# Designing a minibinder for a GCN5-related N-acetyltransferase

An exposed strand edge offers backbone groups that want hydrogen-bond partners, while a nonpolar helix face wants greasy side chains. This site on a GCN5-related N-acetyltransferase from Eubacteriales presents both, and a 64-residue binder must accommodate them together. Nothing here is assayed: all structures and effects on binding are model predictions.

Target: MMNISIHRPTAIDYEELTELFRVVITDTMEKEGLGGYDEQINSEVKEKKKFLEEDVESNGEERFFLVARYREKIVGTVAYGPCGEAIKNCSKGKYNHMGEIGTVFILPQYQDKGIGSLLLNSMYLALMGMNVEEFCLDSGYTKAKQIWCKKLGEPNIIKKNYWGEGYDHFIWHRKLKEITITFDSPSTHRSQ

Starting binder: MKKIKEEAEDIIIIDIATFRFELFVVVYFFSNDDDDDDDEIIIYFNFRRKNGETITIIIYAYLK

Folding the sequences together gives this model.
């Protein structure tokens, strides 16, 4: 039996979420062959912590996180906020007016159980409640790009060699009215 | 509703309240061994904007 709750974070969650960010970012870097890049890991953790602070201090108006909780533990996140610089650059300003879904982090031991899809579906509902019509999403990490192709289909923009030779950046743009929301059983789910 | 008071296998709760909207969803998943036709899903769903507008969405419950 797996009971998952999706809810908003509060300031009480800062330490737990900061640790979750570090664990997930470190694991992602190691899987990409970038282990030992402590300064880059620290920089990304600091950035996500800043985003979380923007959410809590603005009560969700400047940035908007959702967390997944299992047995009192936060096991995953998703966020919505202003488009980042990679999207602005790669889209040549075309997507600057919309927000991005990002910070889709799942603790490694809880991956491949449908929690990412649950967080994403919950975010879609929240964005509909905020009367948002469209969003962007991007990734340069190999495994994340594969996951997003399965969830969203083909990217709208592929920026070749954006991060260096052979390291492309993918950008998706989607309209919420075209999104199908599904609920899968967490205990039998085997997708990303 | 006298219902499936048998223990749900999995439970999902979405509980989000903001200045702009309230969203509360509970999804109960029930599995009956290997028989795919016996699986059941019960959804409680409450979704409204604070300005009184109705939100219309289509939700598919997918069984595995």
């Amino acid at each position: 039996m797996m009971n998952i709750s999706i809810h908003r974070p509060t300031a009480i969650d800062y330490e737990e979420l900061t640790e979750l960010f570090r664990v997930v970012i470190t694991d992602t870097m190691e899987k990409e062959g970038l282990g030992g890049y402590d300064e880059q890991i620290n920089s990304e953790v600091k950035e996500k912590k800043k985003f979380l602070e923007e959410d809590v201090e603005s009560n969700g108006e400047e940035r908007f996180f959702l967390v997944a909780r299992y047995r009192e533990k936060i096991v995953g996140t998703v966020a919505y906020g202003p488009c980042g610089e990679a999207i602005k650059n790669c889209s040549k300003g075309k997507y600057n007016h919309m927000g991005e879904i990002g910070t889709v982090f799942i603790l490694p031991q809880y991956q491949d159980k449908g929690i990412g899809s649950l967080l994403l579906n919950s975010m879609y509902l929240a964005l509909m409640g905020m009367n948002v019509e469209e969003f962007c999403l991007d990734s340069g990490y190999t495994k994340a790009k594969q996951i997003w192709c399965k969830k969203l289909g083909e990217p709208n923009i592929i920026k070749k060699n954006y991060w260096g030779e052979g390291y492309d950046h993918f950008i998706w743009h989607r309209k919420l009215k075209e999104i199908t929301i599904t609920f899968d059983s967490p205990s039998t789910h085997r997708s990303q | 509703m006298k219902k499936i008071k048998e223990e749900a296998e999995d439970i999902i709760i979405i509980d989000i309240a903001t200045f702009r909207f309230e969203l509360f969803v509970v999804v109960y998943f029930f599995s009956n061994d290997d028989d795919d036709d016996d699986d059941e899903i019960i959804i409680y769903f409450n979704f409204r904007r604070k300005n009184g507008e109705t939100i219309t969405i289509i939700i598919y419950a997918y069984l595995k």

Substitutions always refer to the binder. Each design is built on and compared with the reference, the best design so far.

## The first strand and its neighbouring loop

The first design combines F19L, R20G and Y60T. Phe19 grazes target Asn59, Arg20 forms a salt bridge with target Glu61, and Tyr60 has no steady contact. The binder is predicted to hold the target far less firmly. No reliable pose emerges, so no single substitution can be blamed.

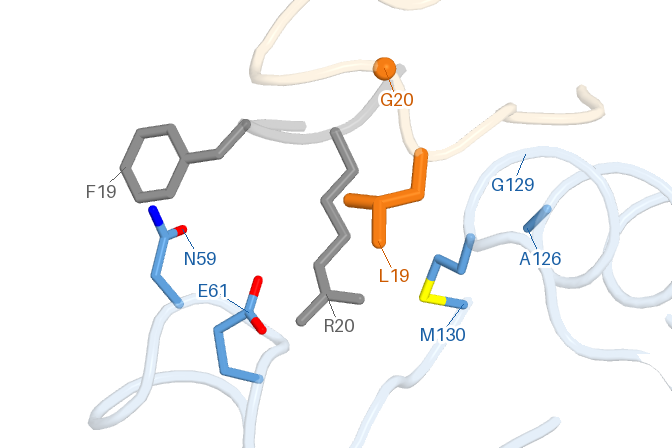
F19L and R20G overlaid on the reference pose near target Asn59 and Glu61, with old side chains gray, new ones orange and target residues blue. Throughout, dashed lines are the polar contacts of just the one model drawn; some don't hold up in repeat predictions, and the text doesn't count them.

Next come I16A, R20Y and Y60K. Ile16 rests against target Leu66, and the other positions are as above. This variant is predicted to be much less able to bind. Its placement is uncertain, though alanine offers less nonpolar surface and tyrosine lacks arginine's charge.

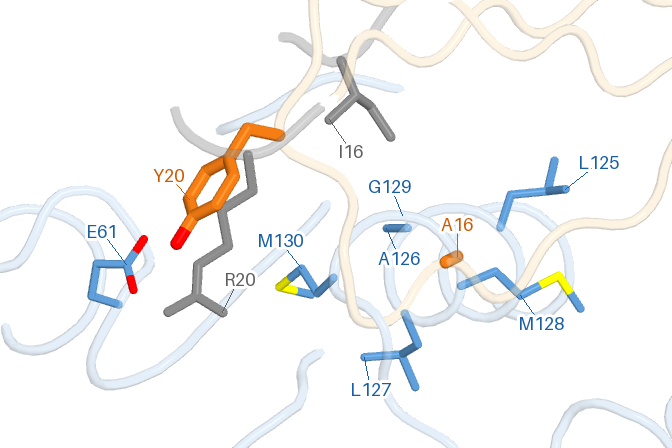
I16A and R20Y overlaid on the reference pose, with target Glu61 and Leu125 through Met130.

I16N, F47N and A61V replace Ile16 at target Leu66, Phe47 at target Gly129, and Ala61, which has no lasting contact. The modelled complex seems far more loosely bound, with no dependable pose. Polar amides may be poor replacements for two hydrophobic side chains.

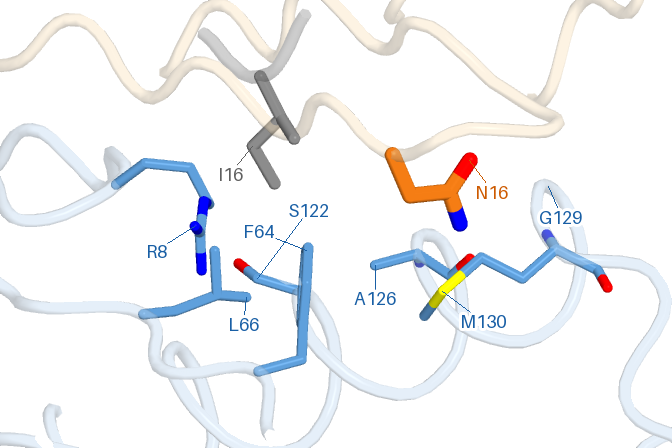
I16N overlaid on the reference pose, with target Arg8, Phe64 and Leu66.

E9K and I11T alter the first strand. Glu9 brushes both ends of the target chain, while Ile11 lies against target Asn3 and pairs backbones with target Ile4. The predicted hold is far weaker, and the pose is unresolved. Charge reversal or lost hydrophobicity could be responsible.

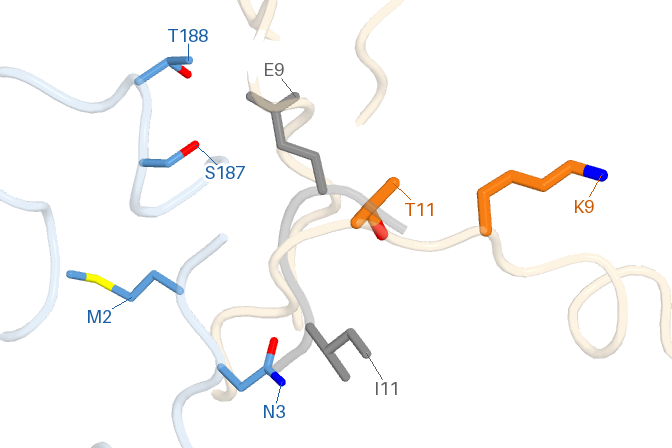
I11T and E9K overlaid on the reference pose, with target Met2, Asn3, Ser187 and Thr188.

## The helix face and the strand edges

In the F45W and K64E design, the original Phe45 only skims target Leu125, and Lys64 has no steady partner. The variant is expected to be much less able to bind. The model cannot place it confidently, and such sparse original contacts do not explain why.

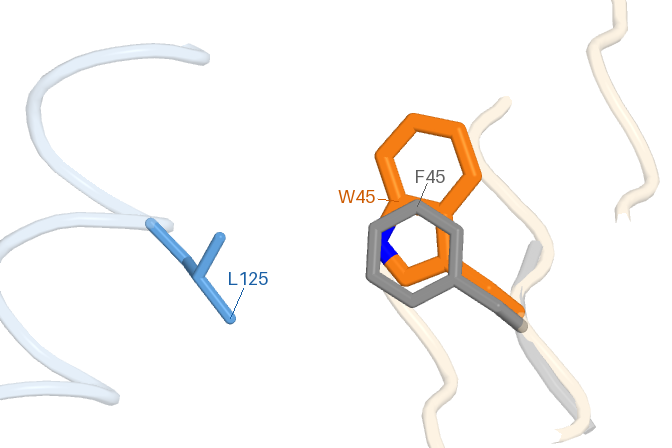
F45W beside target Leu125.

I13Q accompanies Y62R. Ile13 pairs backbones with target Ile4 and Ile6 and leans on target Ser5, while Tyr62 has no consistent contact. The computed complex seems far looser and lacks a trustworthy pose. Glutamine can make the same backbone bonds, but may support a strand less well than β-branched isoleucine.

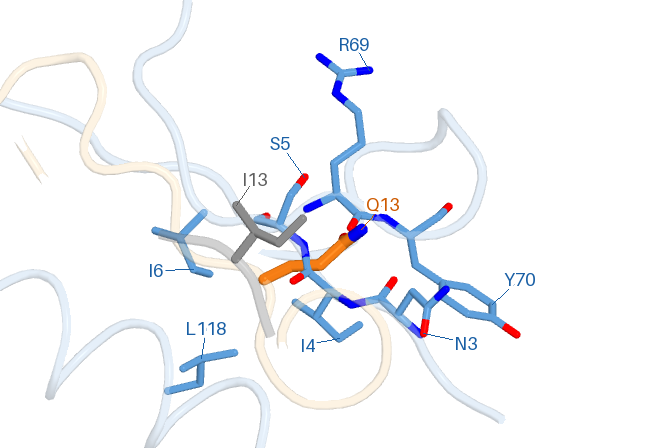
I13Q overlaid on the reference pose, with target Ile4, Ser5 and Ile6.

E9Y and I16Y put aromatic rings in place of Glu9, near the target's termini, and Ile16, on target Leu66. The binder is predicted to hold much less firmly. Crowding at position 16 is conceivable, but without a credible pose it remains a guess.

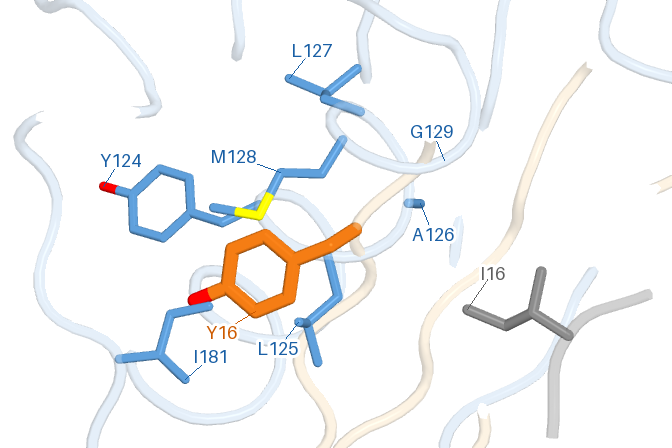
I16Y overlaid on the reference pose, with target Tyr124 through Gly129 and Ile181.

## The target's C-terminal strand

A17E and V27I change Ala17, which has no steady contact, and Val27, which sits on target Phe183. This variant is predicted to bind better and becomes the reference.

Ile27 stays on Phe183, while binder Phe29 leaves it, and Glu17 finds no regular partner. Binder Tyr60 and Tyr62 now pack against target Thr182, and Arg20 reaches target Met130. Isoleucine's extra carbon may improve the fit, although the two substitutions are not separated.

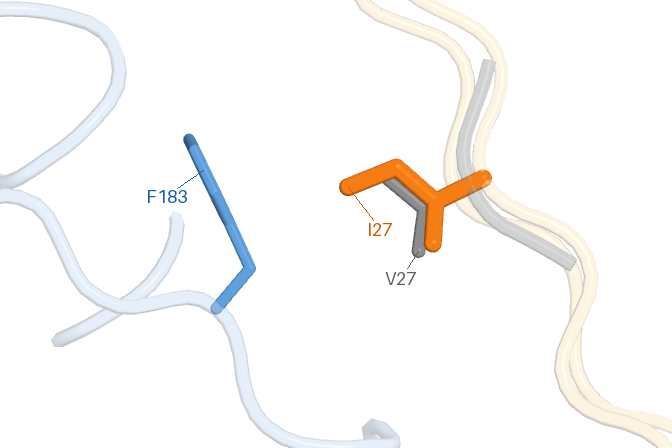
V27I beside target Phe183.

Next are E7H and Y60T. Glu7 has no stable contact, but Tyr60 in this reference covers target Thr180 and Thr182 and pairs backbones with target Ile181 and Phe183. The modelled complex seems more loosely bound. Neither new residue engages the target steadily, suggesting that the ring helps seat the binder's fourth strand.

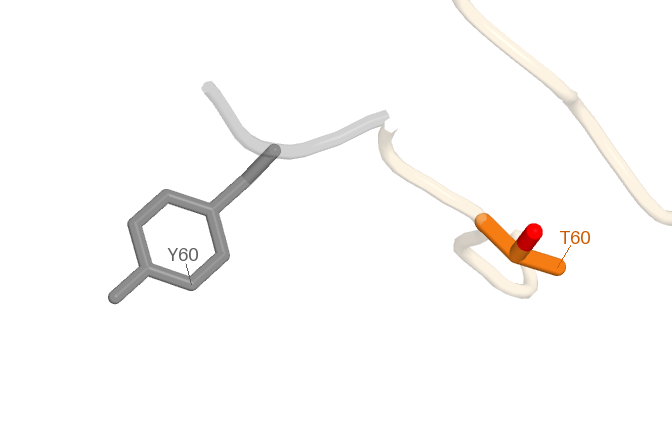
Y60T with the reference overlaid on the new pose, and no target residue close enough to draw.

I11V and Y62L involve both strand edges. Ile11 pairs backbones with target Met2 and Ile4 and packs on target Asn3. Tyr62 pairs with target Phe183 and Ser185 and rests on target Thr182. The predicted hold is far weaker, with no convincing pose. Both replacements remain hydrophobic, so size and shape may matter.

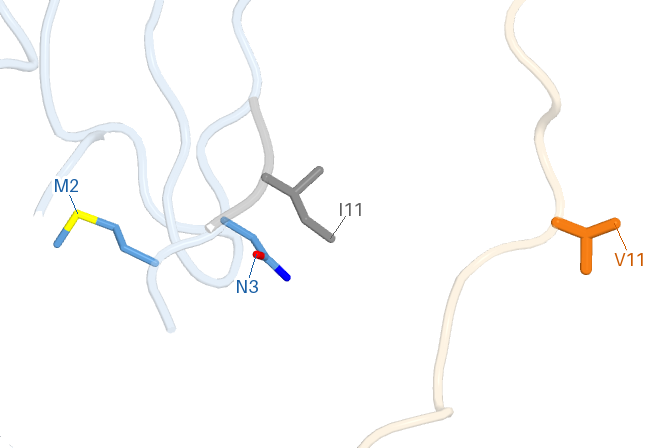
I11V overlaid on the reference pose, with target Met2 and Asn3.

## The loops and rim

A8L, F19P and L63K replace residues that only graze the target, at its Met1, Glu61 and Ser185 respectively. The variant is predicted to bind better, and all three substitutions join the reference.

Leu8 now packs on target Met1 and Pro19 on target Asn59. Lys63 remains marginal, and Tyr60 loses its contact with target Thr182. Leucine's reach and proline's rigidity are plausible contributors, but neither is tested alone.

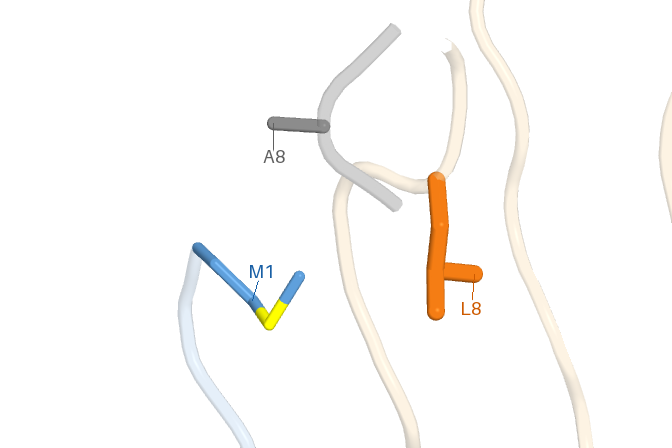
A8L beside target Met1, with the earlier binder overlaid on the new pose.

D10S and E53K replace two carboxylates. Asp10 hydrogen-bonds to target Ser185 and the backbones of target Met2 and Ser187, while Glu53 hydrogen-bonds to target Asn131. The computed complex seems far more loosely bound.

Ser10 merely brushes its neighbours, and Lys53 has no steady partner. Binder Ile11 also loses its pairing with target Met2. Serine is probably too short to bridge the target's two ends as aspartate does.

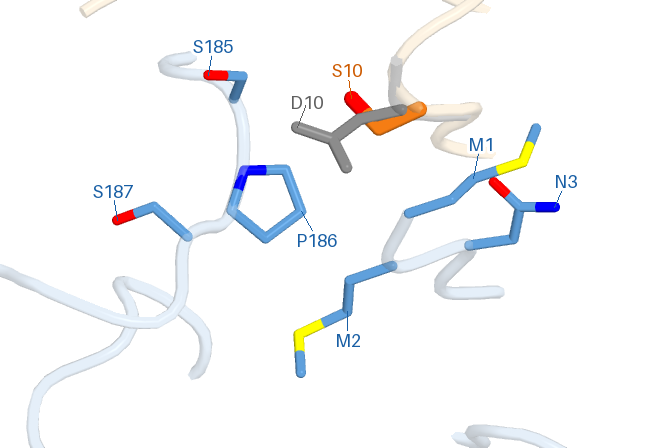
D10S among target Met2, Ser185, Pro186 and Ser187.

I16L and R20S change Ile16, now against target Arg8 and Leu66, and Arg20, which contacts target Glu61 and Met130. The binder is predicted to hold about as firmly, and the reference stays.

Leu16 packs on target His7 and Leu66, while Ser20 gives up the salt bridge and binder Asp10 loses some hydrogen bonds. The bridge thus appears dispensable here. Leucine may preserve an aliphatic fit that alanine, asparagine and tyrosine cannot offer.

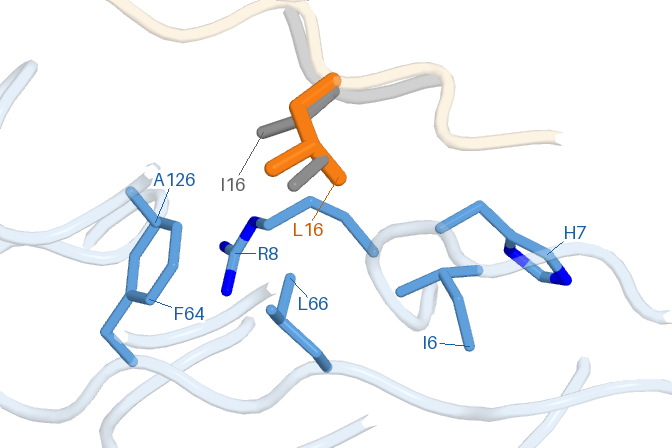
I16L among target His7, Arg8 and Leu66.

## Aromatic side chains along the helix and strand

F45L is paired with E53K. Phe45 lightly touches target Leu125, and Glu53 bonds to target Asn131. This variant is expected to be less able to bind.

Neither replacement keeps a steady contact, and binder Phe47 loses its packing on target Leu125 and Met128, so Phe45 may support its neighbour. The decline is smaller than with D10S and E53K, hinting that Asp10 matters in its own right.

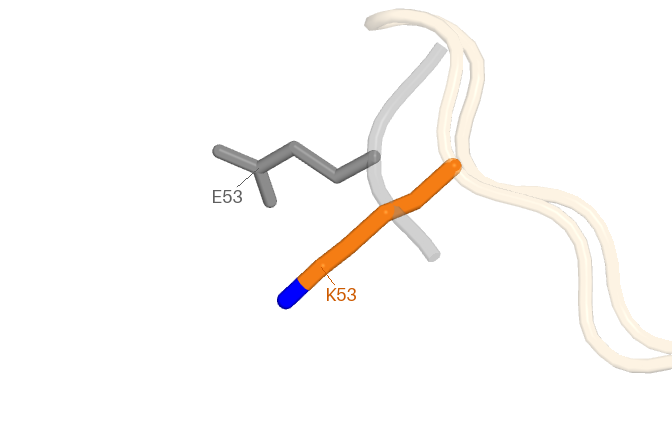
E53K with the reference overlaid on the new pose, and no target residue close enough to draw.

F21Y comes with Y60K. Phe21 lies across target Ala126, Gly129 and Met130, while Tyr60 packs on target Thr180 and pairs with that strand. The modelled complex seems more loosely bound.

Tyr21 keeps the packing and adds a hydrogen bond to the Ala126 backbone. Lys60 disengages, however, and binder Phe47 slips off target Leu125 and Met128. As with threonine, losing the ring at position 60 is a likely cost.

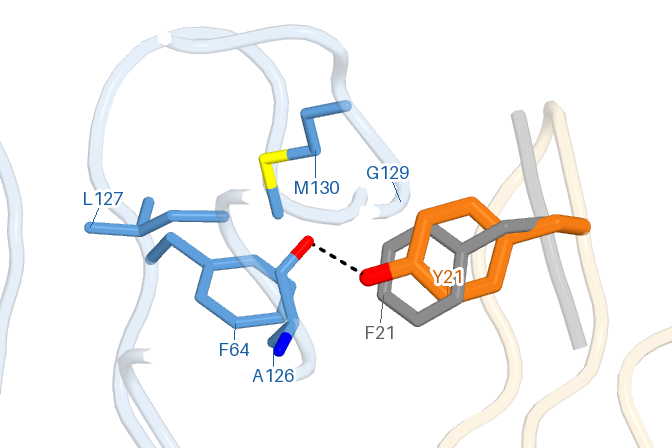
F21Y beside target Ala126, Gly129 and Met130.

## What the target wants

The best design carries A8L, A17E, F19P, V27I and L63K. It is predicted to bind far better than the starting binder, with a confidently modelled interface.

Final binder: MKKIKEELEDIIIIDIETPRFELFVVIYFFSNDDDDDDDEIIIYFNFRRKNGETITIIIYAYKK

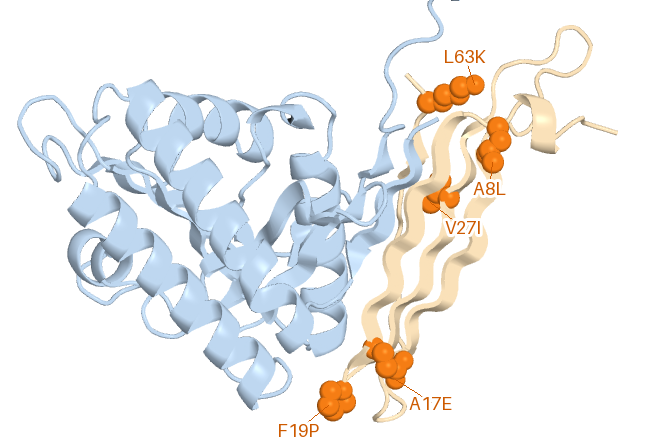
The final complex, with the target pale blue, the binder pale orange and side chains changed from the start as orange spheres.

The predictions favor backbone pairing at both target edges: binder Ile11, Ile13 and Asp15 along the N-terminal strand, and Tyr60 and Tyr62 along the C-terminal one. Binder Asp10 supplies a carboxylate linking the target's ends.

They also favor hydrophobic coverage, with binder Ile12, Ile14, Phe21, Leu23 and Phe47 on the helix, Ile27 on target Phe183, and isoleucine or leucine at binder position 16. At the rim, the best design places Leu8 and Pro19 against the target, with Arg49 and Glu53 bonding to target Asn131. The Arg20 salt bridge looks negotiable.

The predictions discourage shortening Asp10, reversing Glu53's charge, replacing Phe45, Tyr60 or Tyr62, and making Ile11, Ile13, Ile16 or Phe47 polar. Because every design combines substitutions, these preferences remain inferences.